# Designing a minibinder for NAD(+) diphosphatase

Target, NAD(+) diphosphatase: MRYIYCPQCGKKLVERPAGDEGFVPYCEDCEKLWFDTFPSCSIVLAANEFDEIALLRQDYMSDRYTTFVSGYITPGENAEQTAVREVREEIGLEIDSLDYAGTYWFEKQGLLMHGFIARVKKQPLVLSSEVDWADWVPAEKVIETIFPDSPGNAAFAIYRKFMGEYFKGKNVL

Starting binder: GLSFNEQVYGFDEKSKKELNIFFPAFPKFYKKERKAFFARFRQLGEESGDEEEGFYQAYQELMAKFQEEHPEEYELMAKH

Modelled complex:
């Protein structure tokens, strides 16, 4: 988000040179530069001991595609704290281990996604009111219903990392 | 959960349309090809010693086959 009015005093901003950043919105009254901002989010691939992944659908985004648990990072939390909180709040699970899986720019919404891979114990999913559907899905079937791959698709990128580095695949069961 | 921002700015009507483009052939194609895809993934990972690269390469082969069998849907998916 590029500021037009000073978020501190409300005065209309002017463009001011800021070194290699080029021109940046500047408040003449507050004597402050207002760099572009964007929300940050955590997105979590939660896998149980059977390599089933918690998939969910949220009708406000899609009535067709599934995704992983995700949510905005609020002030006062880091991305890991958000990941733990969102998994607990949205699907009622406690995380046994959490690995950082990279960052991904979500161009369509202007969001920075922090990817995680989590191990959890298999339990019945307890859904928040924001989750319209969720289930345990075998890891090899996930591609069937998640959003198709695209540049910056955080869910597909962390899924690829899970399948390459975490998927145990050798279990007969 | 999903934040207040998603209720206010997260998804406008244009964004929802783009996220909900239907690809009816791909789920059936994937169901048919899944076993072979994972066998190829394991083979390529063993050959290279890099399982994530093996997945990526196997997925590119899968999508090349999808393109041959369903070229119109592949092209729509590639724009998405």
């Amino acid at each position: 988000m590029r500021y037009i009015y000073c978020p501190q005093c409300g005065k209309k901003l002017v463009e001011r040179p800021a070194g290699d950043e080029g021109f940046v919105p500047y408040c003449e009254d507050c004597e402050k530069l207002w760099f572009d901002t964007f929300p940050s989010c955590s997105i979590v691939l939660a896998a149980n001991e059977f390599d089933e992944i918690a998939l969910l659908r949220q009708d406000y985004m899609s009535d067709r595609y599934t995704t992983f648990v995700s949510g905005y990072i609020t002030p006062g939390e880091n991305a890991e704290q958000t990941a733990v909180r969102e998994v607990r709040e949205e699907i009622g699970l406690e995380i046994d281990s959490l690995d950082y899986a990279g960052t991904y720019w979500f161009e369509k919404q202007g969001l920075l996604m922090h990817g995680f891979i989590a191990r959890v114990k298999k339990q019945p999913l307890v859904l928040s009111s924001e989750v319209d559907w969720a289930d345990w899905v075998p890891a090899e079937k996930v591609i069937e219903t998640i959003f198709p791959d695209s540049p910056g698709n955080a869910a597909f990128a962390i899924y690829r990392k899970f399948m390459g580095e975490y998927f145990k695949g050798k279990n007969v069961l | 959960g999903l934040s207040f921002n998603e209720q206010v700015y997260g998804f406008d009507e244009k964004s929802k349309k783009e996220l909900n483009i239907f690809f009816p052939a791909f789920p059936k194609f994937y169901k048919k090809e899944r076993k072979a895809f994972f066998a190829r993934f394991r083979q390529l990972g063993e050959e290279s010693g890099d399982e994530e690269e093996g997945f990526y390469q196997a997925y590119q082969e899968l999508m090349a086959k999808f393109q041959e069998e369903h070229p119109e849907e592949y092209e729509l998916m590639a724009k998405h």

All structures and changes in binding described here come from computation, not measurement.

## Step 1: E18K + K31Y + F38M

Q: Binder E18 grazes target K108, binder K31 lies against target E144, and binder F38 against target E140 and M163. What does mutating all three do?

A: Predicted affinity falls, so the starting design remains the baseline. No reliable bound structure emerges, and no single mutation can be blamed.

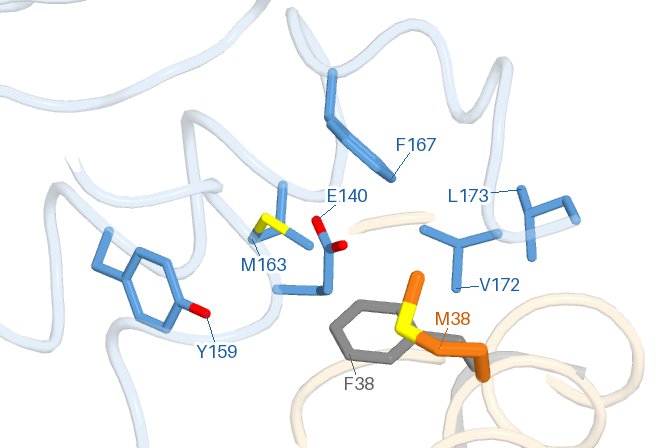
F38M near target E140, Y159 and M163, with the old side chain gray, the new one orange and target residues blue. Throughout, dashed lines are the polar contacts of just the one model drawn; the text goes by what most predictions agree on, which may be fewer bonds.

## Step 2: F55L

Q: F55, in the binder's third helix, rests on target Y159, R160 and M163. How does leucine compare?

A: The modelled interaction gets much weaker, with no dependable placement. Leucine is also hydrophobic, so the ring's size and flat face probably matter. F55 stays.

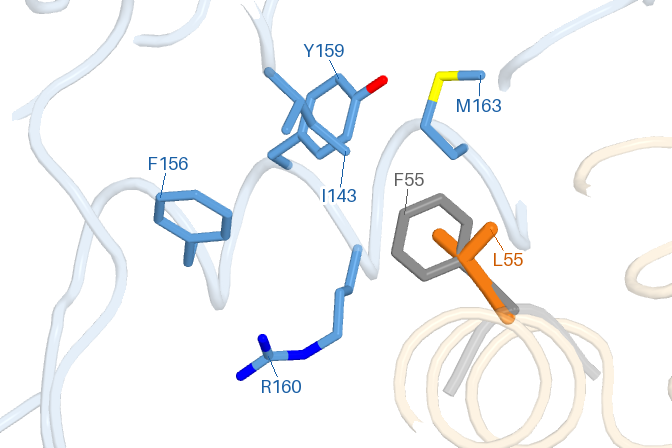
F55L near target Y159, R160 and M163.

## Step 3: N20Y

Q: N20, in the binder's second helix, hydrogen-bonds to target S62, R64 and the backbone of M61 and D63. What happens with tyrosine?

A: Predicted affinity hardly changes, and the baseline stands. Tyrosine only brushes target M61, but the binder shifts, and new packing on target I143, F147 and F156 may offset the lost bonds.

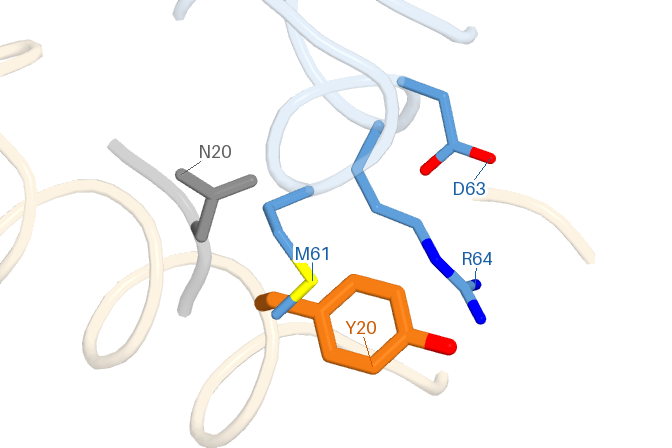
N20Y near target M61, D63 and R64, with the old binder superimposed on the new pose.

## Step 4: G1N + F41L + E52Y

Q: Binder G1 skims target E130, and binder F41 contacts target M163. Binder E52 lies along target R160 and K161, forming a salt bridge with R160. How does this trio fare?

A: It is expected to reduce affinity and is dropped. Binder Y52 still packs there and gains a backbone hydrogen bond to target G164, while N1 and L41 make no lasting contact. Losing the F41 packing or the salt bridge could contribute.

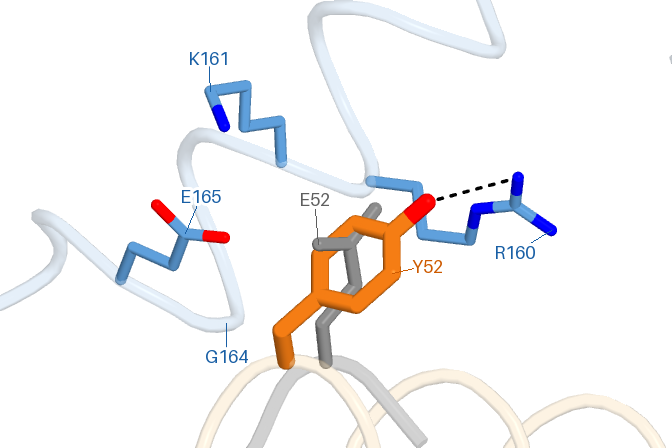
E52Y near target R160, K161, G164 and E165.

## Step 5: F26H

Q: F26, in the binder's second helix, leans on target I143. What does histidine do here?

A: Predicted affinity is far lower, and the complex cannot be modelled with confidence. A smaller, polar ring probably suits isoleucine's hydrocarbon side chain poorly. F26 stays.

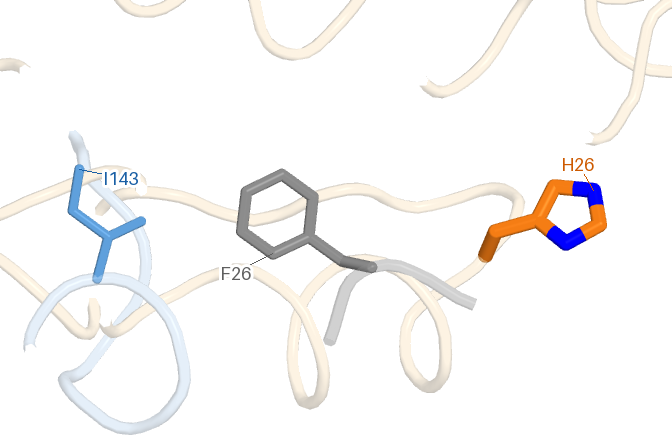
F26H near target I143, overlaid on the baseline pose.

## Step 6: E18N

Q: Binder E18 has only marginal contact with target K108. What follows from removing its charge?

A: The modelled interaction is about as strong, and the baseline is unchanged. Asparagine finds no stable partner, suggesting that E18 contributes little. Elsewhere, a binder K16 salt bridge to target D63 appears as the E52 bridge to target R160 disappears.

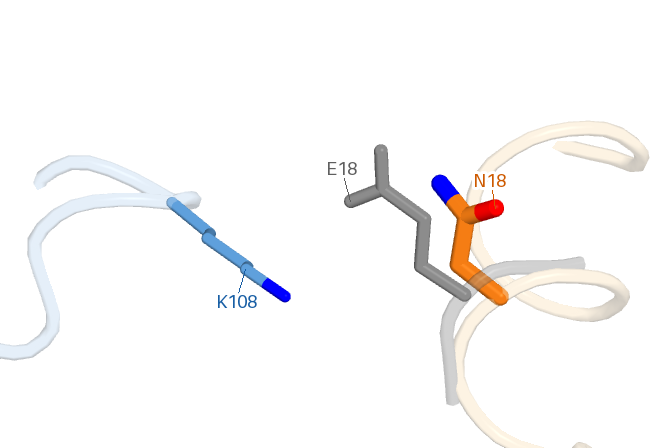
E18N near target K108.

## Step 7: E18M + F26G + P27F

Q: Binder F26 sits on target I143, while binder E18 and P27 lightly touch target K108 and E144, respectively. What is the combined effect?

A: The set is predicted to impair binding severely, yields no trustworthy complex and is discarded. Step 5 makes losing the F26 ring a plausible cause, though it is not isolated here.

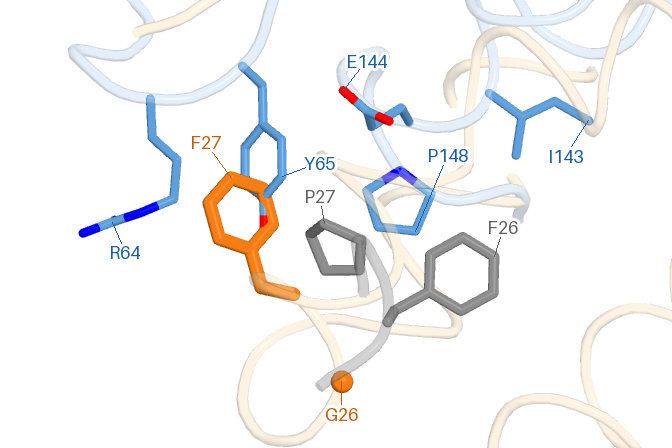
P27F and F26G near target I143 and E144, overlaid on the baseline pose.

## Step 8: E51Y

Q: E51, in the binder's third helix, lies over target G164. How does tyrosine fare?

A: Predicted affinity rises, making this the new baseline. Tyrosine contacts target G164 and K168, and binder R42 gains a hydrogen bond to the target K170 backbone. A flat ring may better cover the surface that glycine leaves exposed.

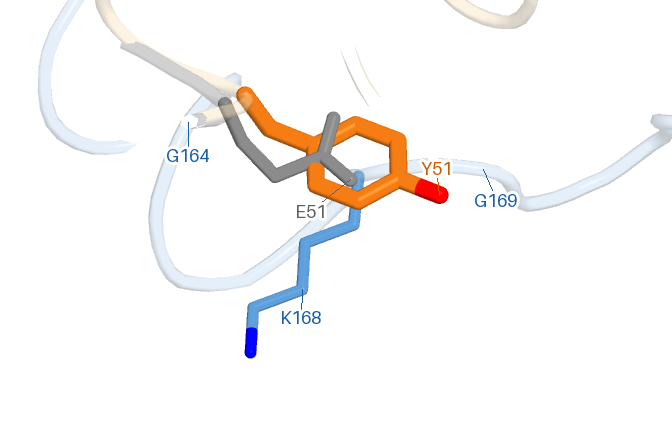
E51Y near target G164, K168 and G169.

## Step 9: Y9F

Q: Y9, in the binder's first helix, just reaches target Y72. Does its hydroxyl matter?

A: Predicted affinity stays level, so Y9 is retained. Phenylalanine holds no consistent contact, and the hydroxyl appears to add little in this pose.

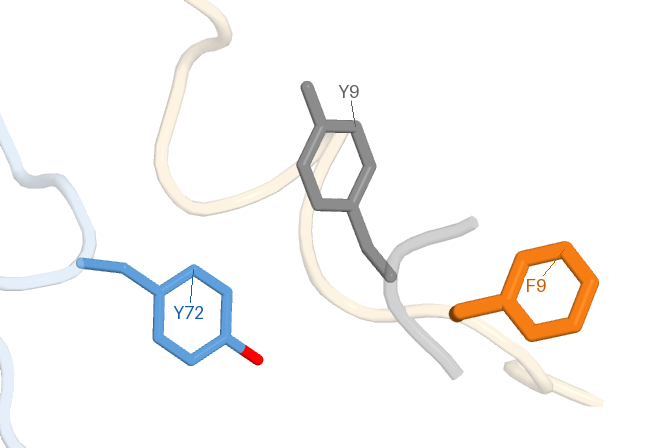
Y9F near target Y72.

## Step 10: P24A

Q: P24, in the binder's second helix, has no regular target partner. What does alanine change?

A: The modelled interaction gets stronger, and P24A joins the baseline. Alanine itself only grazes target R64, but the binder repositions: its F4 settles onto target C41, S70 and G71, while its F11 leaves target M61 and Q109. Proline lacks the backbone NH used in helical hydrogen bonding, so replacing it may let the helix adjust.

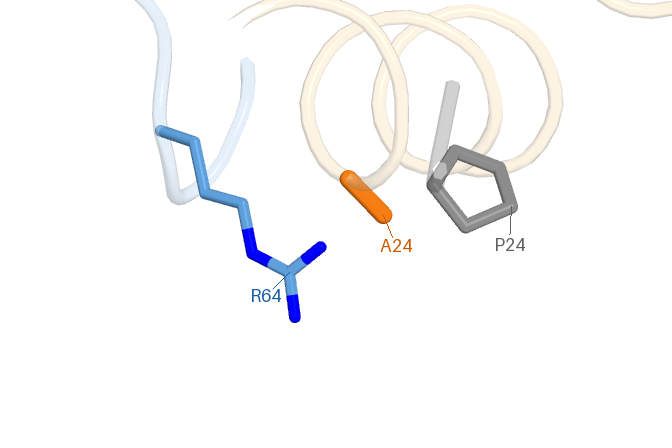
P24A near target R64, with the old binder superimposed on the new pose.

## Step 11: F22Y

Q: Binder F22 now rests against target P148. What does adding a hydroxyl do?

A: There is no appreciable change in predicted affinity, and F22 stays. Tyrosine keeps the same contact, presumably because either ring can stack on proline.

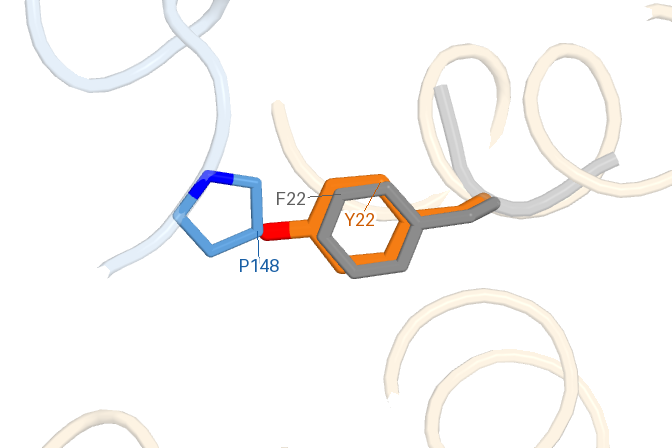
F22Y near target P148.

## Step 12: L62K

Q: L62, in the binder's third helix, makes slight contact with target I143. What happens with lysine?

A: Predicted affinity falls steeply, with no credible bound structure, so L62 stays. So small a contact hardly explains this. The charge may disturb the binder's core or the hydrophobic patch around target I143.

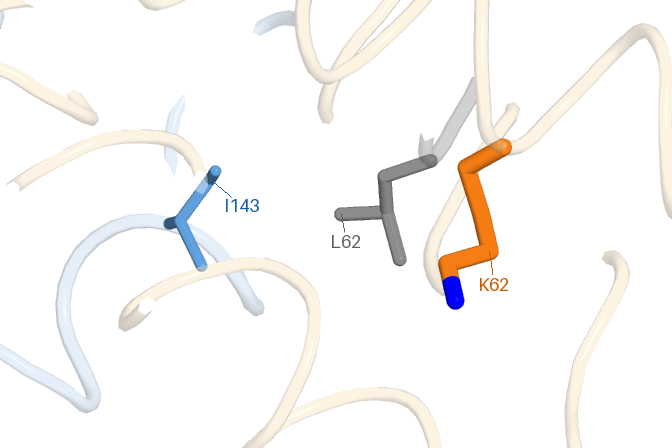
L62K near target I143, overlaid on the baseline pose.

## Step 13: P27N + Y30H + E52Q

Q: Binder P27 contacts target E144. Binder Y30 covers target I143 and E144 and hydrogen-bonds to the E140 backbone, while binder E52 pairs with target R160. How do these mutations fare together?

A: They are expected to reduce affinity greatly and are dropped. No convincing complex is found. Histidine may fall short of tyrosine's reach, and glutamine cannot form a salt bridge, but their effects cannot be separated.

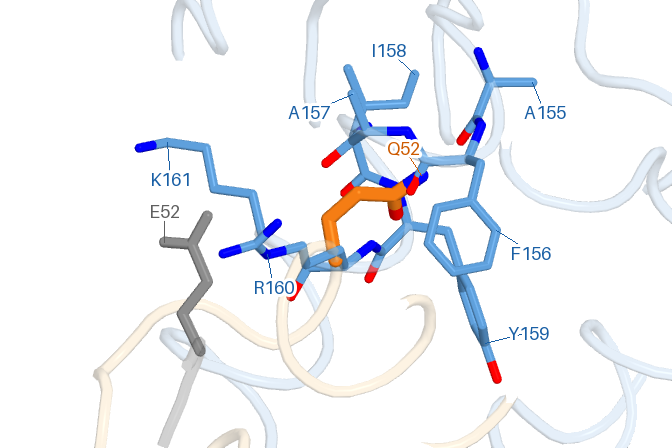
E52Q near target R160 and K161, overlaid on the baseline pose.

## Step 14: P27K

Q: Binder P27 lies against the acidic target E144. What does a positive charge do here?

A: Predicted affinity is much the same, and P27 remains. Lysine only skims target E144 and forms no salt bridge, a reminder that nearby opposite charges need not pair.

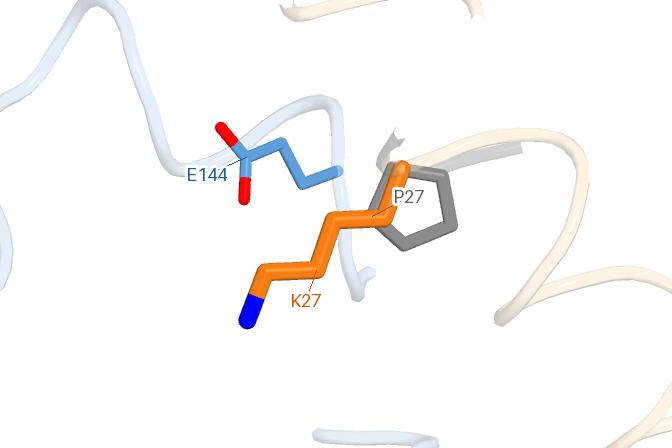
P27K near target E144.

## Step 15: F38Y

Q: F38, in the binder's second helix, touches target E140 and M163. How does tyrosine compare?

A: The modelled interaction holds steady, as does the baseline. Both contacts persist, suggesting that the hydroxyl fits but adds little.

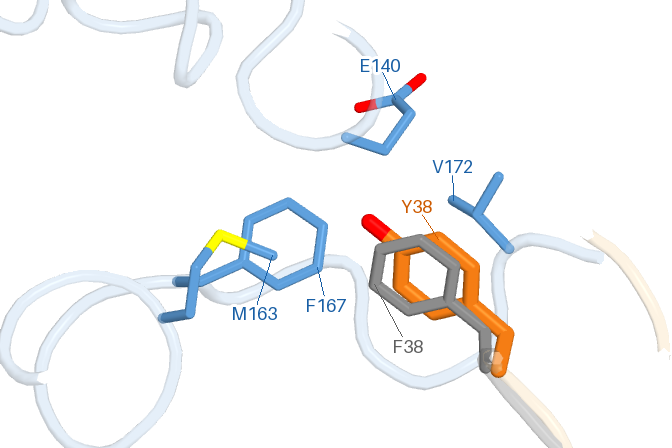
F38Y near target E140 and M163.

## Step 16: E6N

Q: E6, in the binder's first helix, packs against target Y60 and hydrogen-bonds to it through its own backbone. What does asparagine do?

A: Predicted affinity is essentially unchanged, so E6 stays. The packing survives without the hydrogen bond. New bonds from binder G1 to target E86, E90 and E130 may balance binder F4 leaving its site.

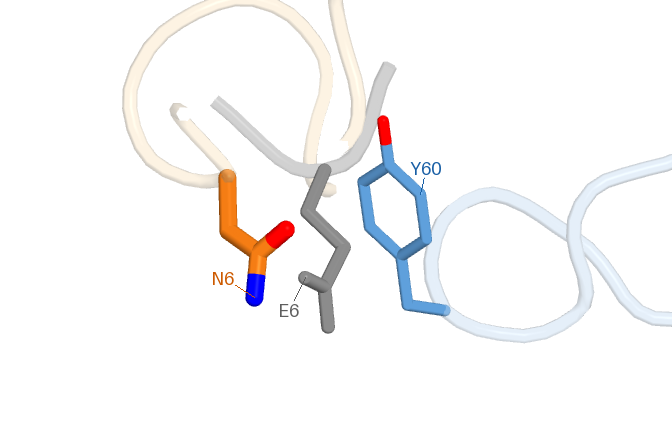
E6N near target Y60.

## Step 17: L2K + K31E + F38L

Q: In the baseline, binder L2 and K31 have no persistent target contact, and binder F38 touches target E140 and M163. What does this combination do?

A: It is predicted to improve binding and becomes the baseline. Binder E31 forms a salt bridge with target K141, despite the nearby negative E144. Binder L38 keeps only the target E140 contact, and K2 stays unengaged. Binder F37 and F41 gain packing on target I143 and F167, respectively. The bridge and repacking may both help, but no mutation is tested alone.

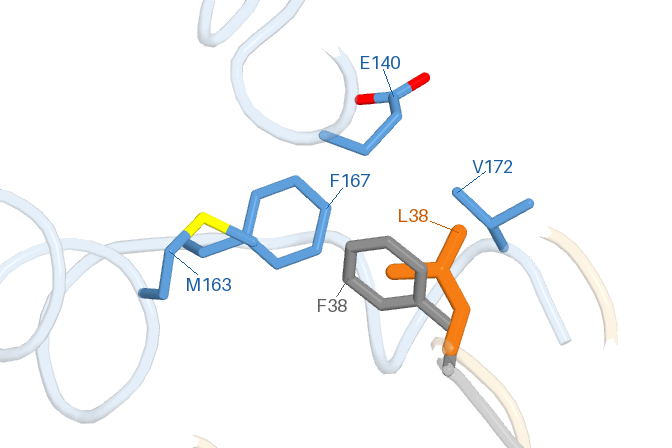
F38L near target E140, M163 and F167.

## The resulting design

The best design carries L2K + P24A + K31E + F38L + E51Y. Its predicted affinity is far higher than the starting binder's, and its interface is modelled with confidence.

Final binder: GKSFNEQVYGFDEKSKKELNIFFAAFPKFYEKERKAFLARFRQLGEESGDYEEGFYQAYQELMAKFQEEHPEEYELMAKH

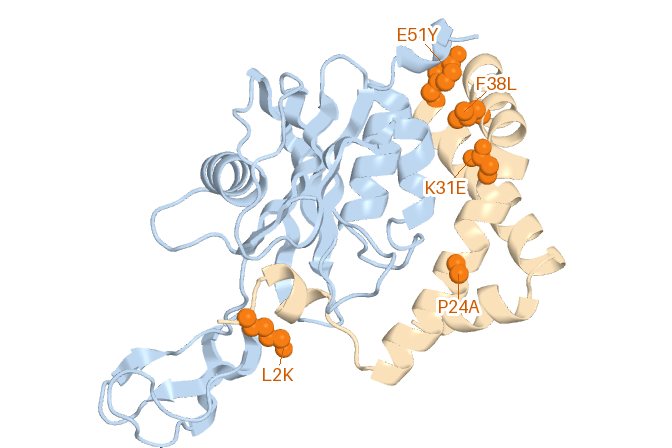
The final complex, with the target pale blue, the binder pale orange and side chains that differ from the start as orange spheres.

## What this target wants from a binder

The predictions favor large hydrophobic side chains against the target's helices. Single mutations argue most strongly for binder F55 on target Y159, R160 and M163, and for binder F26 and L62 near target I143 and E144. Binder Y30, F41, Y56 and Y59 extend this surface, while binder F4 and F23 reach the target's strands and loops, though none of these is tested alone.

They also favor tyrosine at binder position 51, over target G164, and alanine rather than proline at 24. Acidic binder residues at 31 and 52 pair with target K141 and R160, although their individual value is uncertain. Binder positions 6, 9, 18, 20, 22, 27 and 38 each tolerate a substitution with little predicted change.

The models argue against shrinking binder F55, making position 26 polar or putting a positive charge at 62.